Mutating a helical minibinder against a Rieske domain

An isoleucine on a strand, with a tyrosine nearby and loops around it, marked the binding site on this Rieske domain-containing protein from Paenibacillaceae. The binder was a 66-residue miniprotein that faced the site with two helices. Every structure and binding effect described here was predicted by computation, and none was measured.

Target sequence: METGRFITVGNENDFLSQLGRVVQLGDREIAVFRTSDHQWFALDNQSPHPKGGPLSEAIVSGHYIYDPLYDWKIELSTGLVQAPDQGQVRVYPIRAVDGRVEVGV

Starting binder sequence: MKLSVEEALSFFFSLFDYLFKKKRKVIKSKKELFELWRELRKIVEENKDGEEIYIKISEKIIKFLQ

This is the structural model for those sequences.
Amino acid sequence: METGRFITVGNENDFLSQLGRVVQLGDREIAVFRTSDHQWFALDNQSPHPKGGPLSEAIVSGHYIYDPLYDWKIELSTGLVQAPDQGQVRVYPIRAVDGRVEVGV
Amino acid sequence: MKLSVEEALSFFFSLFDYLFKKKRKVIKSKKELFELWRELRKIVEENKDGEEIYIKISEKIIKFLQ
């Protein structure tokens, strides 16, 4: 159950389609993605790979991202790493309201 | 007639997605595609003019396909 609130992280025009962007949410970095079909996704900006690394520079294809360091395929809606790899990235609620982009905590 | 940033990117992302989804070993490696992606991100981040973005991205893609 989401019990927090939505926090404005930027304007809709700050986020280009297909190009992930890092925003700050408290002491966390969040990678925000906007897909070509106009859907919004927010995930922790840290690869679930043991060596870590940022996700914001990932290649977006459909509703998946591909980790630029390890080529792990991650489903944007769930944060689940796709087979044959394993792992999960925390995902956050996100919405665009009146030209603002808001992430749920 | 001015070309918007979004119009410039629409063409690029369609072409990139085609290259990325096609079996890369036939054309280009995954590493080369990630490097192209990073270069194109930099062009978009450094420029605010859609026509300039389109020209610079087109030059990179043409060179990449040679």

The isoleucine was the target's I59, and the binder's F16, F20, F34 and W37 surrounded it. On one side, binder F13, R41 and V44 met target L19; on the other, binder K30 formed a salt bridge with target D71. Each candidate was made from the best design so far, called the parent, and compared with it. All mutations were in the binder.

The first candidate carried E6P and F34Y, and its predicted affinity came out about even with the parent's. Position 6 made no steady contact either way. In helix 2, the new tyrosine donated a hydrogen bond to target D71 and still lay against I59 and P68, but lost the phenylalanine's contacts with Y66 and D67. Gains and losses may have cancelled, and the parent was kept.

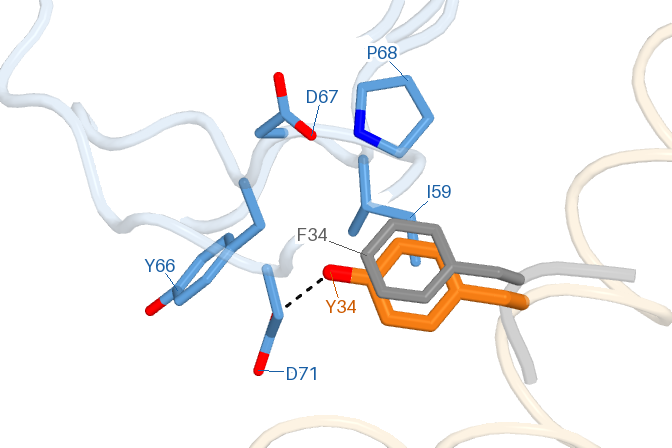
F34Y beside target I59, Y66, P68 and D71, with the old side chain gray, the new one orange and target residues blue. Only one of the repeated predictions is pictured each time, with dashes for its possible hydrogen bonds; only those that persist from model to model count as bonds in the text.

F20T with R41L was predicted to be detrimental to binding. F20 had covered target I59, S61 and Y66, while R41 had lain along L19 and E57 and hydrogen-bonded to the G20 backbone. No reliable complex emerged, perhaps because threonine covers less surface and leucine's side chain cannot donate that bond.

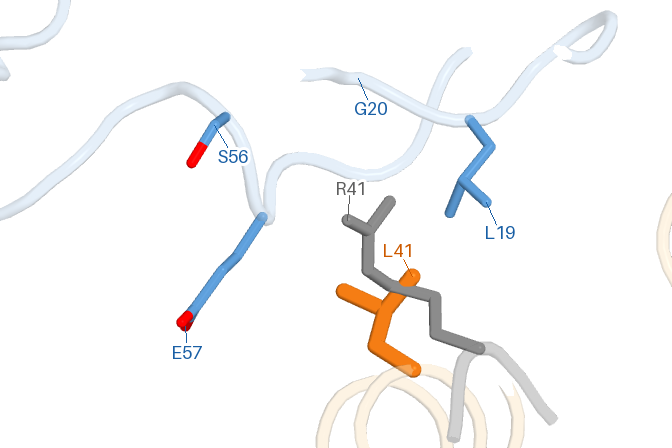
R41L near target L19, G20 and E57.

With F13H and W37I, predicted binding went down. Both original rings had touched target Q18 and L19, and W37 also reached I59 and hydrogen-bonded to the backbone of E57 and A58. Isoleucine offers neither a flat ring nor a side-chain donor, but the variant's placement was too uncertain to assign blame.

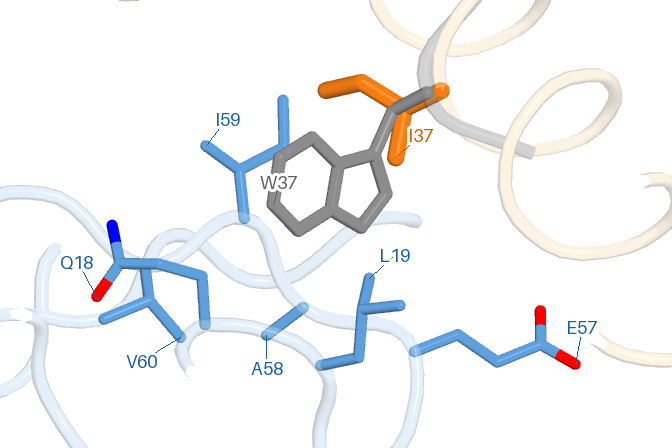
W37I, laid onto the parent's pose, near target L19, E57, A58 and I59.

Between the parent and the F20N, F34D variant, the parent was the better predicted binder. Both phenylalanines had rested on target I59 and Y66. Small polar replacements would leave that hydrophobic surface uncovered, and an aspartate might be repelled by target D67 and D71. The variant found no convincing position.

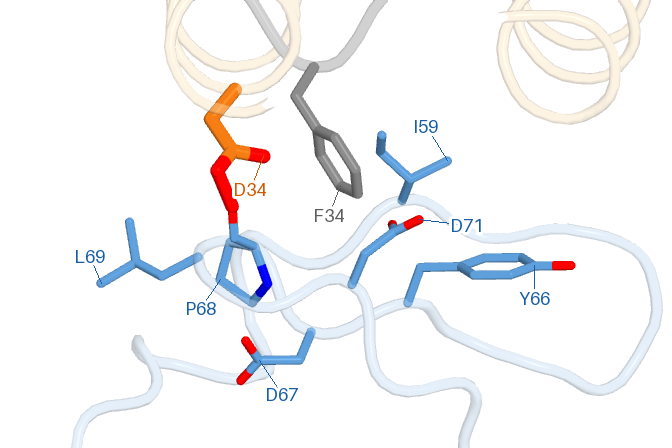
F34D facing target I59, Y66, D67 and D71.

The computed affinity of the F13N, F16S variant fell behind the parent's. These helix 1 mutations removed the rings that had met target Q18, L19 and I59. The binding mode became uncertain, plausibly because too little nonpolar surface remained.

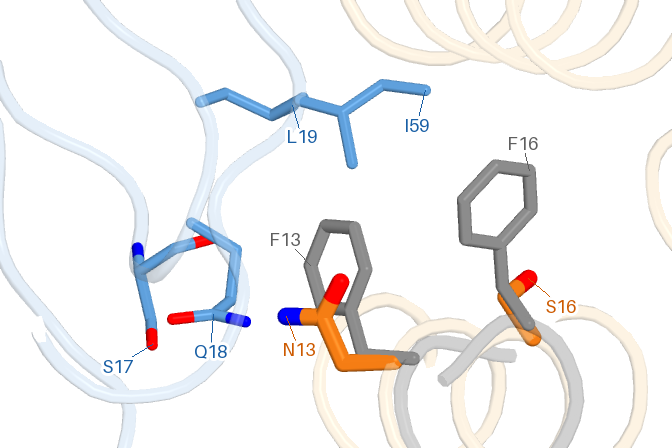
F13N and F16S, laid onto the parent's pose, near target Q18, L19 and I59.

F13N paired with D17K was predicted to be roughly neutral. The binder shifted, and its new asparagine hydrogen-bonded to the backbone of target Q18 and V60 and touched I59. The lysine kept the aspartate's hydrogen bond to target S61 and lay against S61 and Y66, while binder F16 lost I59. A polar residue could therefore fit at position 13 in a different pose, but the parent stayed.

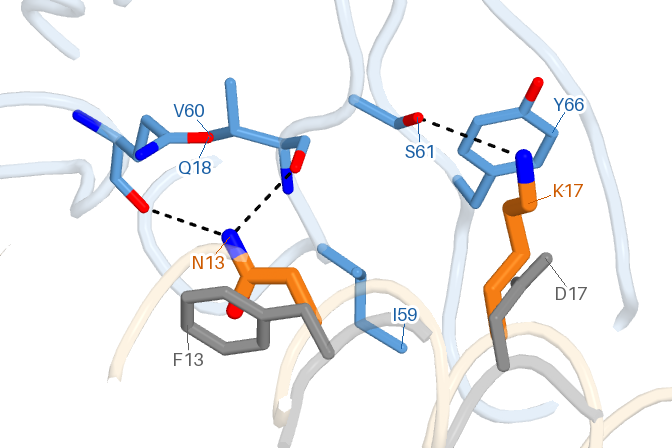
F13N and D17K with target Q18, V60, S61 and Y66, the old binder laid onto the new pose.

Modelled binding dropped with F20Y and R41E, and no dependable pose was found. Glutamate put a negative charge where the arginine had lain beside target E57, which suggests repulsion. The hydroxyl added at position 20, near target I59 and Y66, could also have contributed.

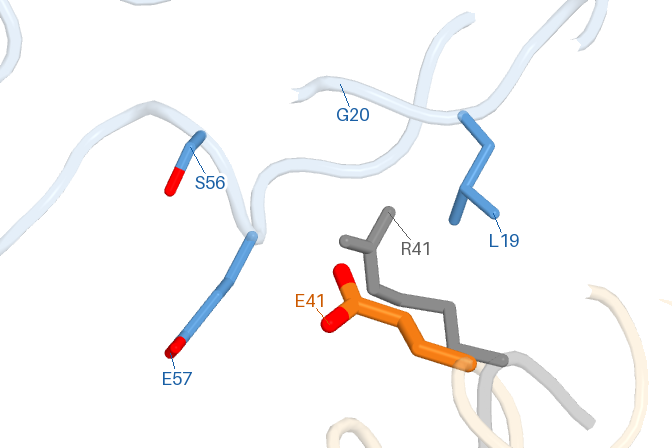
R41E near target L19, G20 and E57.

Given F13Y and F16I or the parent, the prediction favored the parent. The first mutation added a hydroxyl to the ring by target Q18 and L19, and the second put a beta-branched side chain, less suited to a helix, by I59. Without a trustworthy complex, contacts could not explain the loss.

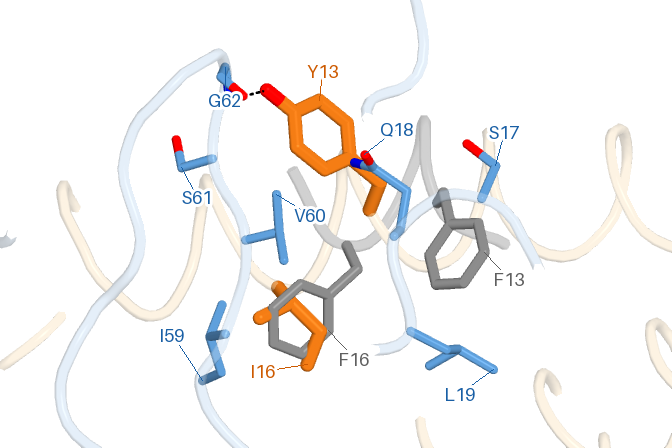
F13Y and F16I near target Q18, L19 and I59.

The F34L, V44E variant came out behind in predicted affinity and had no well-defined pose. Leucine probably could not span the stretch from target I59 to D71 as the ring had, and glutamate brought a charge to where valine had touched target L19.

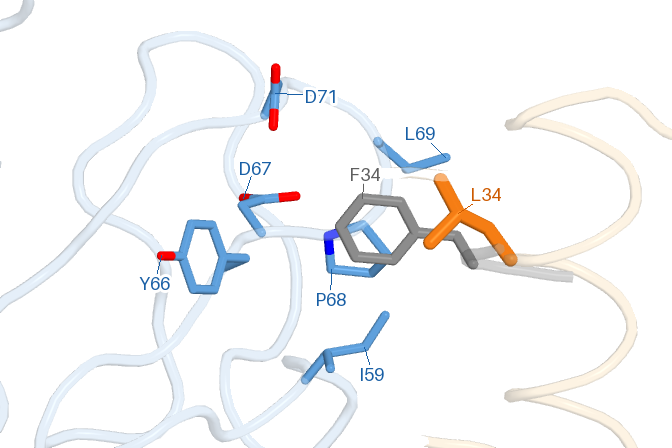
F34L beside target I59, Y66, P68 and D71.

F13D with W37V was expected to harm binding. It exchanged the rings on target Q18 and L19 for a charged group and a small branched one, which also removed the tryptophan's bonds to the target backbone. The binder could no longer be placed with confidence.

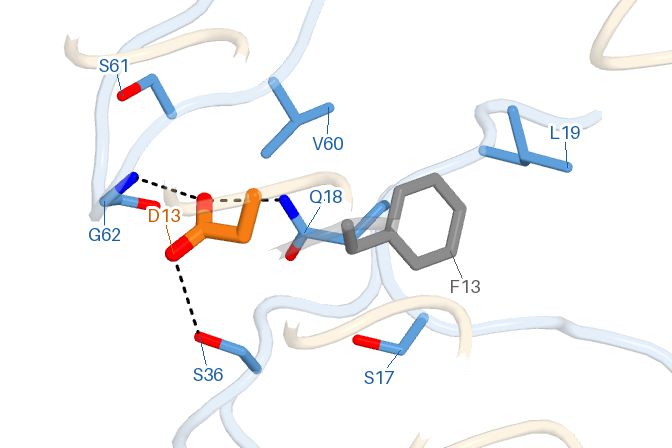
F13D near target S17, Q18 and L19.

With L9V and W37H, predicted binding went up. Valine kept the leucine's contact with target L16. Histidine held on to target I59 but gave up the tryptophan's other contacts, including its backbone hydrogen bonds. Meanwhile binder S14 and D17 gained hydrogen bonds to target Q18, so the smaller side chains may have let helix 1 settle more favorably. This candidate became the parent.

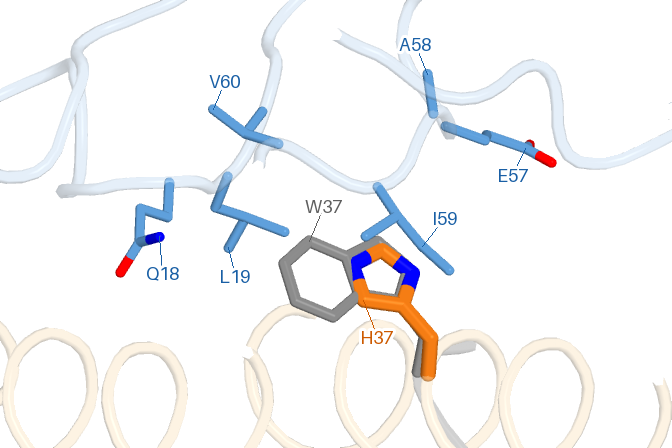
W37H with target L19, E57, A58 and I59.

Of the new parent and its D17E, R41W variant, the parent was by far the better predicted binder. D17 had hydrogen-bonded to target Q18 and S61, and R41 to the backbone of G20 and S56. A longer acid and a bulky, uncharged ring may have disrupted both polar sites, though no credible pose was available to confirm it.

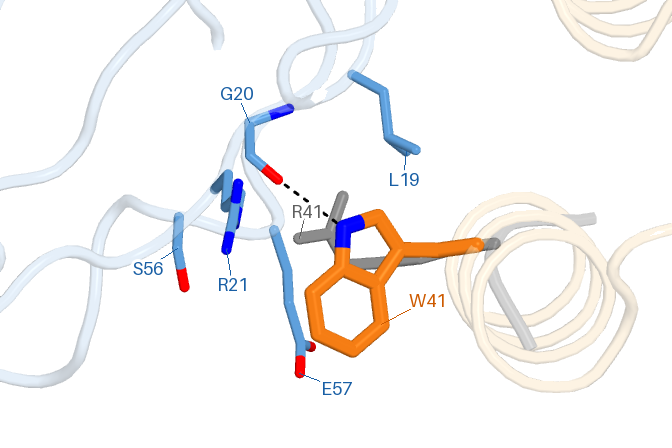
R41W near target L19, G20, S56 and E57.

The modelled affinity of the F13L, F34K variant trailed the parent's, and its placement was unresolved. Leucine replaced the ring on target L19, and lysine the ring on I59, Y66 and P68. Although lysine could in principle pair with target D71, it would probably cover those neighbors poorly.

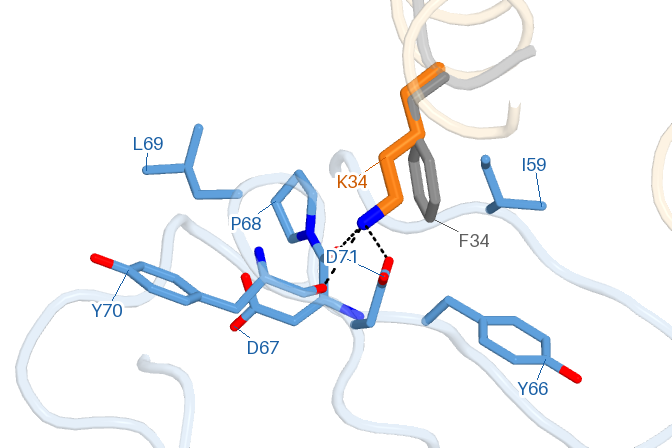
F34K facing target I59, Y66, P68 and D71.

S14T with F20L was likely to weaken binding, according to the prediction. Threonine only grazed target Q18, where serine had hydrogen-bonded, and binder D17 lost its bond to Q18 too. Leucine retained target Y66 but no longer reached I59 or S61. Either loss could have accounted for the result.

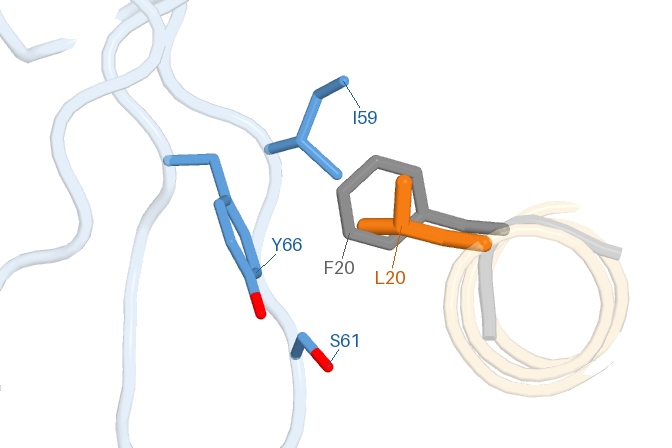
F20L beside target I59, S61 and Y66.

Computed binding rose with K22E and F34Y. Position 22 had no steady target contact before or after. This time the tyrosine hydrogen-bonded to target D71 while keeping all the phenylalanine's contacts, Y66 included. That may be why it fared differently from the first candidate, although the parent and the accompanying mutation also differed. Both mutations were carried forward.

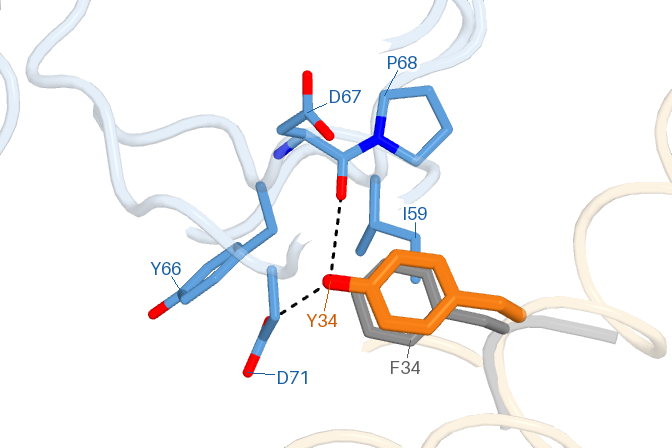
F34Y with target I59, Y66, P68 and D71.

Between the parent and the E6L, F16L variant, the prediction strongly preferred the parent. At position 6, leucine touched target L16 just as glutamate had. At position 16, the shorter side chain lost hold of target I59. That lost contact was the likelier cause, though the mutations were not tested separately.

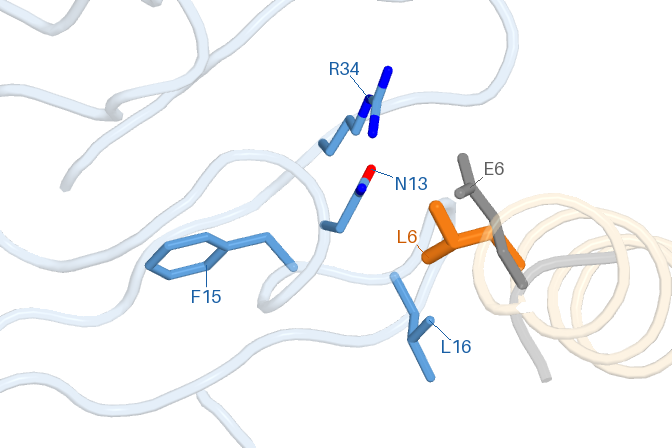
E6L near target N13, F15 and L16.

The predicted affinity of the S10Q, Y34S variant fell short of the parent's. Position 10 merely brushed target S17 in both. Serine at 34 lost the hydrogen bond to target D71 and the contact with Y66, and scarcely reached I59 or P68. A hydroxyl seemed of little use without a ring to carry it across.

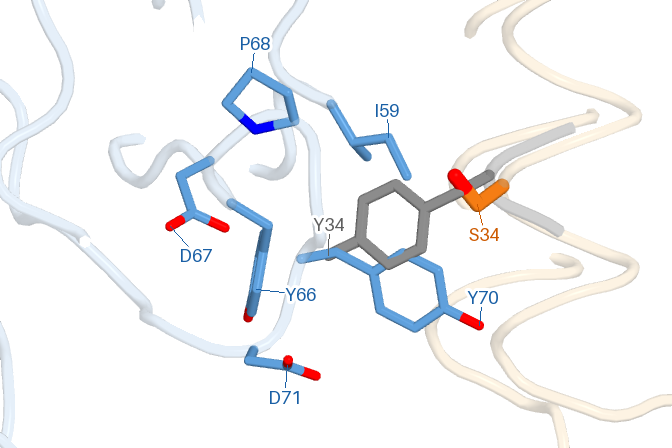
Y34S facing target I59, Y66, P68 and D71.

F20W with R24G was predicted to benefit binding greatly. Tryptophan occupied the same place on target I59 and Y66, with a broader ring that probably buried more of them. Glycine gave up the arginine's salt bridge with target D71, while binder F13 regained contact with Q18 and Y34 with D67. The larger ring was a plausible source of the gain, but a contribution from the glycine could not be excluded. Both were kept.

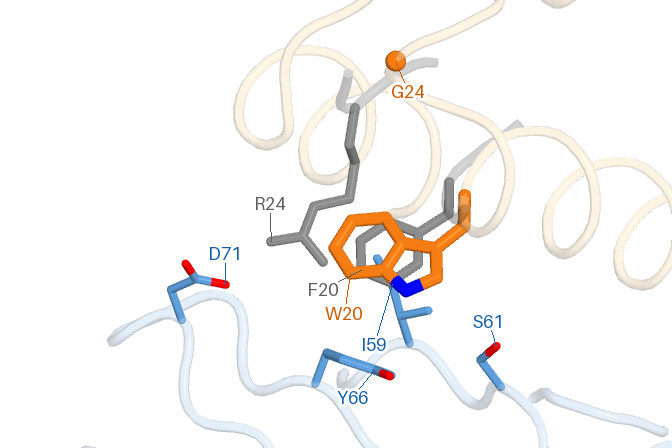
F20W and R24G with target I59, S61, Y66 and D71.

That candidate was the best overall. It carried L9V, F20W, K22E, R24G, F34Y and W37H, had a confidently modelled interface, and was predicted to bind far better than the starting design.

Final binder sequence: MKLSVEEAVSFFFSLFDYLWKEKGKVIKSKKELYELHRELRKIVEENKDGEEIYIKISEKIIKFLQ

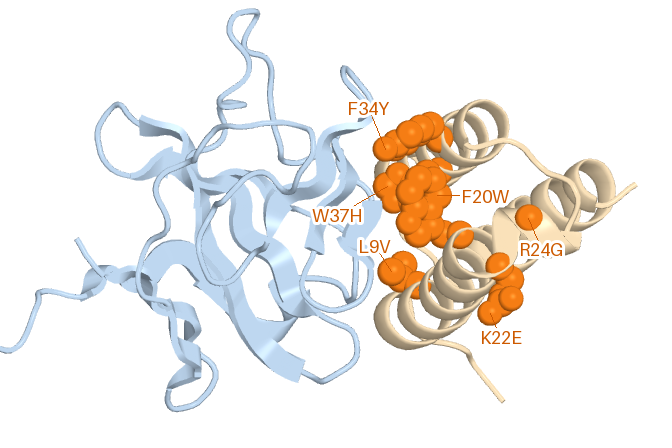
The final complex, with the target pale blue, the binder pale orange and side chains that differ from the start as orange spheres.

The predictions favored a cluster of rings around target I59 and Y66: phenylalanine at binder position 16, tryptophan at 20, tyrosine at 34 with its hydroxyl reaching target D71, and the compact histidine at 37. Around this core, they favored S14 and D17 for hydrogen bonds to target Q18, with D17 also reaching S61. Binder F13, R41 and V44 covered target L19, V9 met L16, and K30 paired with D71. Because mutations came in pairs, each of these preferences remained an inference.

The changes to avoid, by these predictions, were non-aromatic side chains at 16, 20, 34 or 37, replacement of R41, and new acids beside the target's hydrophobic or acidic residues. Size alone was no guide, since the best design had a larger ring at 20 and a smaller one at 37, and candidates with a tyrosine at 20 or a tryptophan at 41 fared worse.